Minibinder variants against a stress-response A/B barrel protein

A tryptophan on a β-strand, in the company of histidines and arginines, was the most distinctive residue of this site on the stress-response A/B barrel domain-containing protein from Pseudomonadota. All structures and binding effects described here were computed, and none was measured.

Target sequence: MSSQIRHIVMWRLRWETPAERAAARLKVKTLFEGLKGRIDGLTHIEVGLDVSDVDYACDVVLLSEFTDSAALQAYATHPEHLRVREELGDMRIGRFQVDYPIQETGT

Starting minibinder, 71 residues: SRAARRRREARILRLLAAWYERNPGLGPFSTSSARRSLSIDELLERFVAASGIDPSSPDAETARRFIFSPD

Folding the sequences together gives this model.
Amino acid sequence: MSSQIRHIVMWRLRWETPAERAAARLKVKTLFEGLKGRIDGLTHIEVGLDVSDVDYACDVVLLSEFTDSAALQAYATHPEHLRVREELGDMRIGRFQVDYPIQETGT
Amino acid sequence: SRAARRRREARILRLLAAWYERNPGLGPFSTSSARRSLSIDELLERFVAASGIDPSSPDAETARRFIFSPD
Repeated sequence: MSSQIRHIVMWRLRWETPAERAAARLKVKTLFEGLKGRIDGLTHIEVGLDVSDVDYACDVVLLSEFTDSAALQAYATHPEHLRVREELGDMRIGRFQVDYPIQETGT
Repeated sequence: SRAARRRREARILRLLAAWYERNPGLGPFSTSSARRSLSIDELLERFVAASGIDPSSPDAETARRFIFSPD
């Protein structure tokens, strides 16, 4: 019954210098993309890094896809995901999110 | 110490995960009306009460951080 779910999260990160910004952004990308193949029902995961550098931009965007809502719920407590959360600590200081169903259309 | 902090974090994440499993309508990605009616602070209050955690303790501070950023 459930649709595939696209889970999108944008974060602002804690940094003070451009070098710290680049390192923080890369850390988020490396840790989340490292979940690829490790979580049942996680069918796509990528992290984009902002290139606009405008003062209202977030630093990174997580784009992920799950087979259904149950897979997304299981992701919330998955041990591999919890390990990523522990590694990131308090570096994420702003958060925006959209979860929406997607229809398979011959892909 | 760093090791003690990491053990607290791991313990609190496991307690939170178990609590979400017992309360699936309150999970971080739930679309239930129960979840949508609660602020982060209200969700934390329910978790610490159910888990016997002192609301002013480092355990509660750790829980708040993990509830705020579920990913």

Each step edited the template, meaning the best binder so far, and was compared with it. Edits were carried forward only where stated.

Step 1. P to L at position 28 and D to A at position 71 decreased predicted affinity. The pair removed a rigid loop proline and the acidic side chain at the binder's C-terminus. Neither template nor variant could be placed reliably on the target, so contacts offered no explanation.

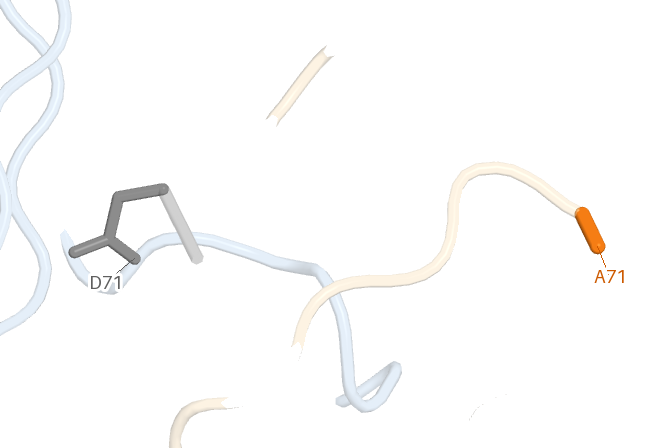
D to A at position 71, with the old binder overlaid on the new pose, the old side chain gray and the new one orange; target residues, blue elsewhere, were too distant to draw. Each close-up shows one of several predicted models, with close polar atoms joined by dashes; a bond that most other predictions lack is treated as absent in the text.

Step 2. Y to Q at position 20, with D to E at position 71, was predicted to be harmful. Helix 1 of the binder lost an aromatic ring, while the terminal side chain kept its charge and grew longer. The binding mode remained uncertain, and neither edit could be singled out.

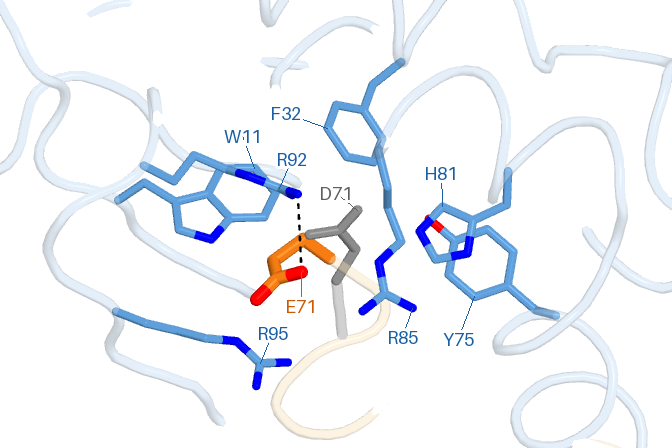
D to E at position 71, with target W11, F32, Y75, H81, R85, R92 and R95.

Step 3. With F to S at position 29 and F to Y at position 66, predicted affinity decreased. A large nonpolar loop residue became small and polar, and a ring in the binder's helix 4 gained a hydroxyl. There were no dependable contacts to compare.

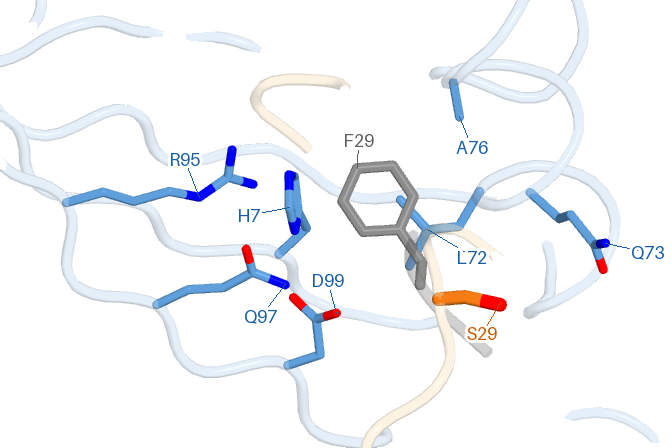
F to S at position 29, with target residues including H7, L72 and A76.

Step 4. L to A at position 13 was predicted to be harmful. Trimming this helix 1 side chain may have removed useful hydrophobic surface, although the models were too uncertain to show against what.

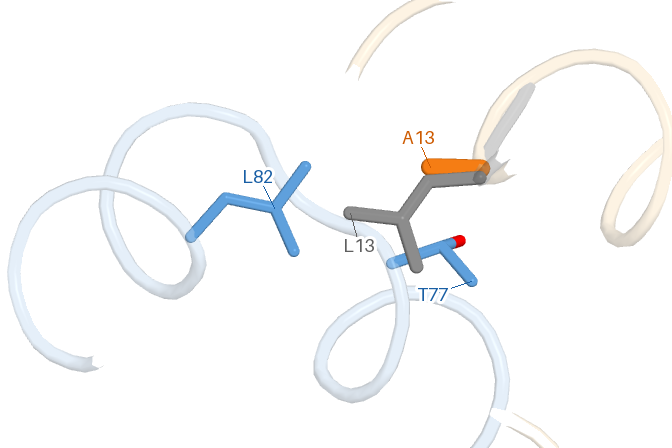
L to A at position 13 near target T77 and L82, with the old binder overlaid on the new pose.

Step 5. E to V at position 9 and D to E at position 71 together decreased predicted affinity. Valine removed a charge from helix 1 but brought a β-branched side chain, which generally suits helices poorly. No clear binding mode emerged to account for the result.

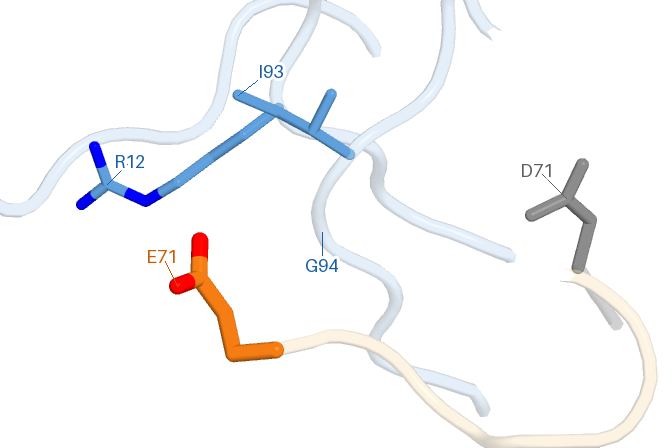
D to E at position 71 near target R12, I93 and G94, with the old binder superimposed on the new pose.

Step 6. E to H at position 9, paired with Y to S at position 20, was predicted to be harmful. Helix 1 exchanged an acid for an imidazole and lost a bulky ring farther along. The binder's placement stayed unresolved, as did each edit's share of the loss.

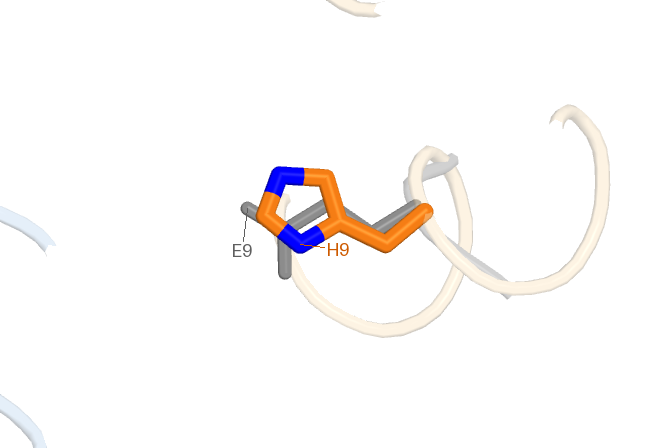
E to H at position 9, with the old binder overlaid on the new pose and no target residue near enough to draw.

Step 7. After L to M at position 13 and D to G at position 71, predicted affinity decreased. Both edits added flexibility, in a helix 1 side chain and in the terminal backbone respectively, but no trustworthy interface linked this to the outcome.

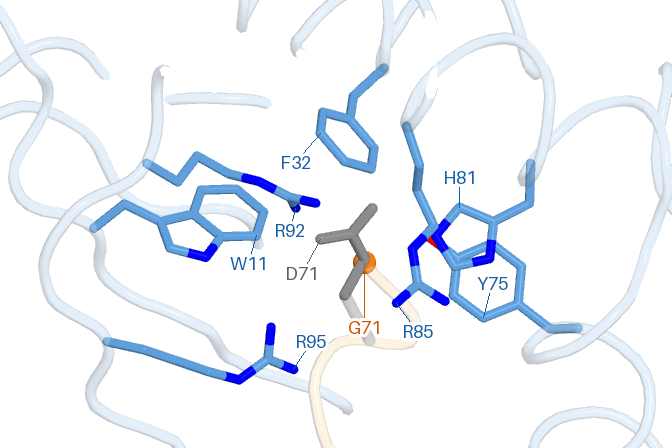
D to G at position 71, with target residues including W11, H81, R85 and R92.

Step 8. R to E at position 6 was predicted to be harmful. The edit reversed a charge early in helix 1, suggesting that positive suited this position better than negative. Neither binder was positioned securely enough to identify a partner.

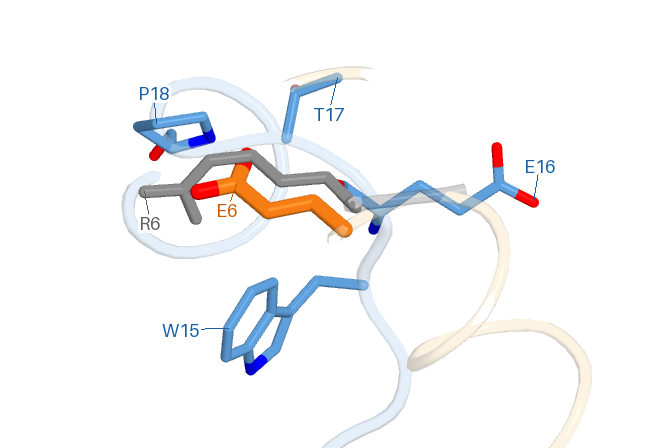
R to E at position 6 near target W15, E16, T17 and P18, with the old binder superimposed on the new pose.

Step 9. E to Y at position 9 and S to A at position 69 increased predicted affinity, and both were carried forward. The binder now took a well-defined position. Its Y9 lay against target G89, and the backbone of its loop residue A69 hydrogen-bonded to target R85. Glycine leaves the backbone exposed, plausibly offering a flat surface for a ring, but the gain belonged to the pair.

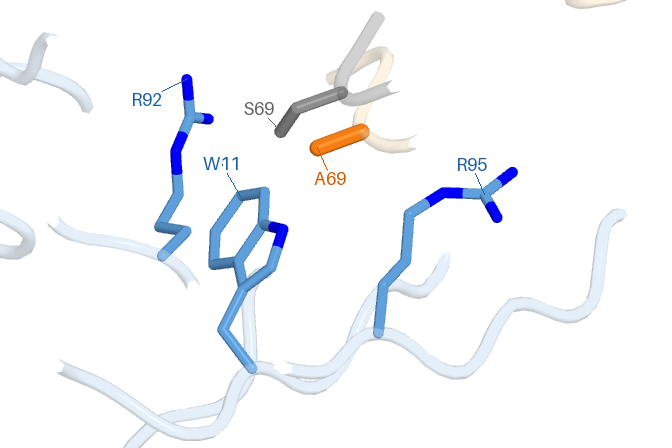
S to A at position 69, with target W11, R92 and R95.

Step 10. E to N at position 21 was predicted to be harmless, leaving things about level. Binder E21, in helix 1, had rested against target T77, and the shorter, neutral N21 hydrogen-bonded to that threonine. The negative charge therefore seemed dispensable. The template kept E21.

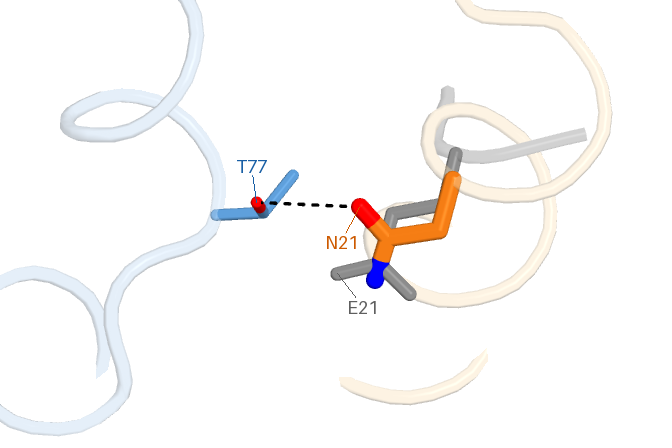
E to N at position 21, beside target T77.

Step 11. F to G at position 29 sharply decreased predicted affinity. The binder's loop phenylalanine had nestled among target H7, L72, Y75 and A76, a largely aromatic and aliphatic patch suited to a phenyl ring. With glycine, the defined binding mode vanished, probably through lost packing and a looser loop.

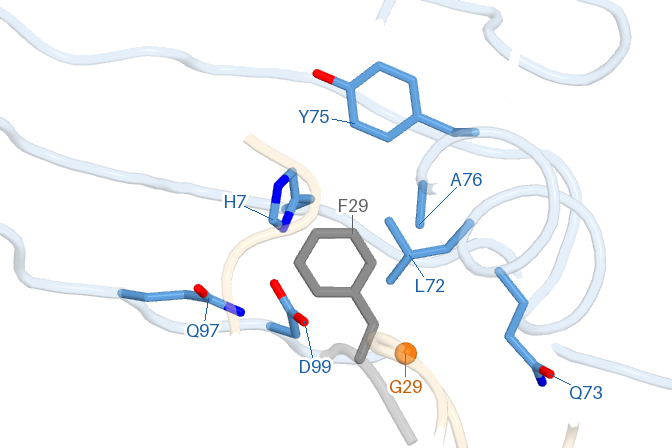
F to G at position 29, with target residues including H7, L72, Y75 and A76.

Step 12. F to R at position 68 was predicted to be helpful and entered the template. Both the old and new residues, in the binder's helix 4, only grazed target R95, so contacts did not explain the gain. Arginine may simply have suited a position with little to pack against.

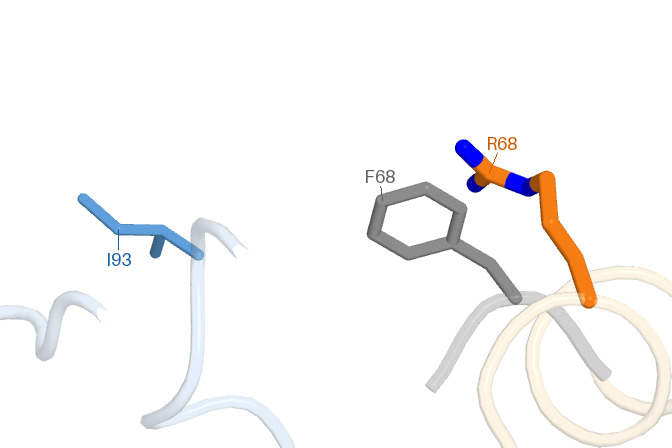
F to R at position 68, beside target I93.

Step 13. Y to I at position 9 was predicted to be very harmful. Binder Y9 had covered target G89, whereas the isoleucine variant had no reliable placement. Hydrophobicity alone was apparently insufficient, and tyrosine's flat ring, reach or hydroxyl may have mattered.

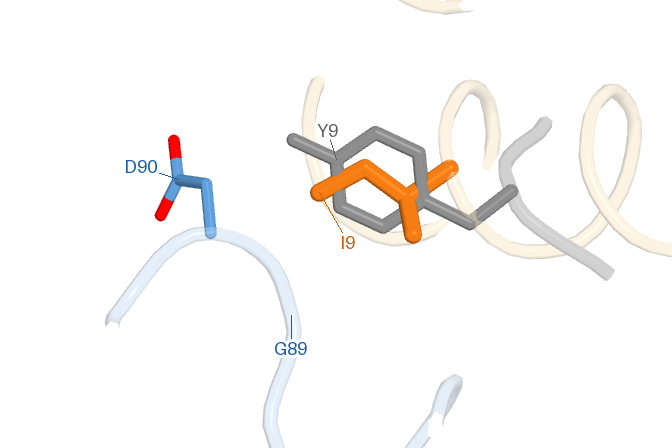
Y to I at position 9, with target G89 and D90.

Step 14. With P to K at position 28, predicted affinity decreased greatly. Binder P28 had sat against target A76, and with lysine the complex became uncertain. Proline may have both supplied a compact nonpolar contact and shaped the loop that presented binder F29.

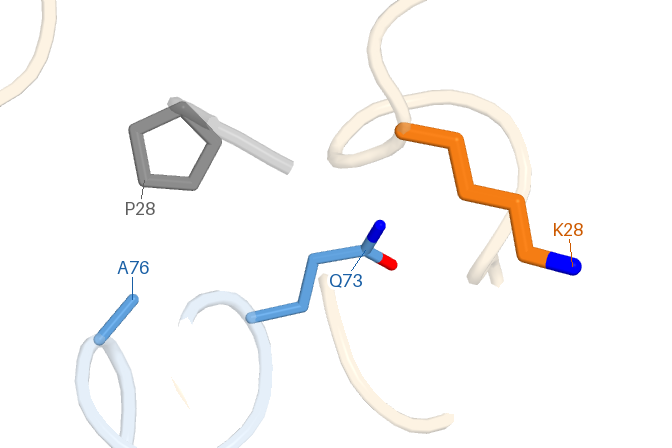
P to K at position 28 near target Q73 and A76, with the variant overlaid on the earlier design's pose.

Step 15. F to G at position 29, now in the template carrying R68, was again predicted to be very harmful. The ring's contacts with target H7, L72, Y75 and A76 gave way to an unresolved interface. The gain at position 68 did not compensate.

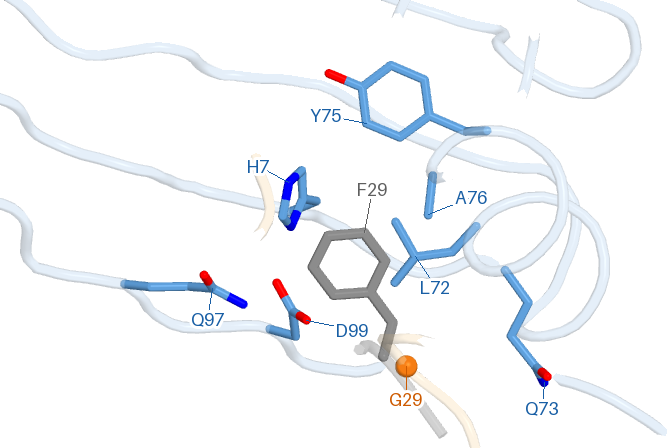
F to G at position 29, with target H7, L72, Q73, Y75, A76, Q97 and D99.

Step 16. A to F at position 69 and D to N at position 71 greatly increased predicted affinity, and both were kept. Binder F69 retained the backbone hydrogen bond to target R85 and added packing along target R92, I93, G94 and R95. Binder D71 had formed a salt bridge with target R92, a hydrogen bond to H81 and backbone hydrogen bonds to H7 and Y75, while touching W11, F32, H81 and R85. N71 instead hydrogen-bonded to target H7 and Q97, lay against V9 and W11, and made backbone hydrogen bonds to H81 and R92. Nearby, a backbone hydrogen bond to target R95 passed from binder P70 to R68, binder F66 stopped packing against target R85, and binder R65 approached the like-charged target R14. Burying a ring and placing a neutral amide beside nonpolar residues plausibly outweighed the lost salt bridge, though neither edit was tested alone.

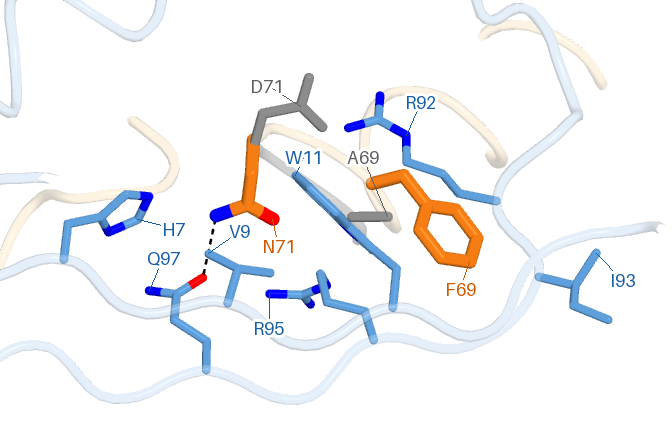
D to N at position 71 and A to F at position 69, with target H7, V9, W11, R92, I93, R95 and Q97.

Step 17. F to S at position 29 and F to L at position 69 steeply decreased predicted affinity. The edits removed the rings facing the target's L72 patch and its R92 to R95 stretch, leaving no dependable binding mode. Given the glycine results, position 29 might have accounted for the loss, so leucine's effect remained unknown.

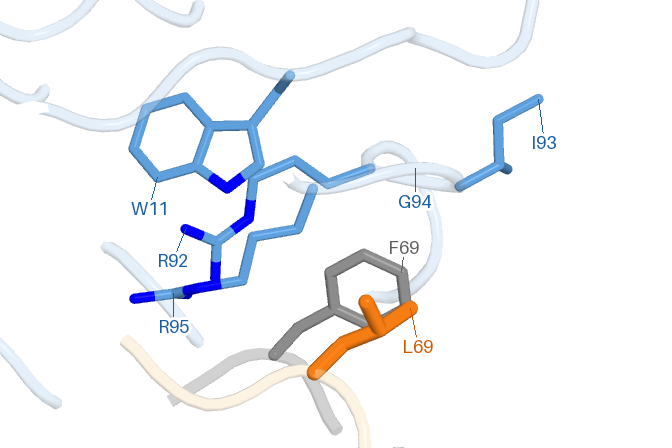
F to L at position 69, with target W11, R92, I93, G94 and R95.

The best design came from step 16 and differed from the start by Y9, R68, F69 and N71. It had far higher predicted affinity and a confidently modelled interface.

Final sequence: SRAARRRRYARILRLLAAWYERNPGLGPFSTSSARRSLSIDELLERFVAASGIDPSSPDAETARRFIRFPN

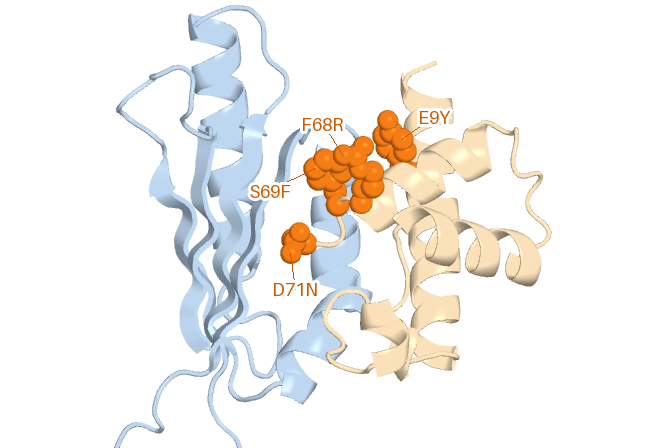
The final complex, with the target pale blue, the binder pale orange and side chains that differ from the start as orange spheres.

The predictions favored aromatic binder residues at separate patches: Y9 over target G89, F29 among target H7, L72, Y75 and A76, and F69 along target R92 to R95. F69 was favored jointly with a neutral N71 beside target V9 and W11. Proline was preferred at position 28 and arginine over phenylalanine at 68, while position 21 accepted glutamate or asparagine.

The models also favored keeping binder R6, which in the final complex formed salt bridges with target E86 and E87, and binder L13, which lay against target R85 and E86. Support for binder Y20, against target T77, came only from paired edits. The changes to avoid, by these predictions, were an acid at position 6, alanine at 13 and, above all, isoleucine at 9, lysine at 28 or loss of the ring at 29.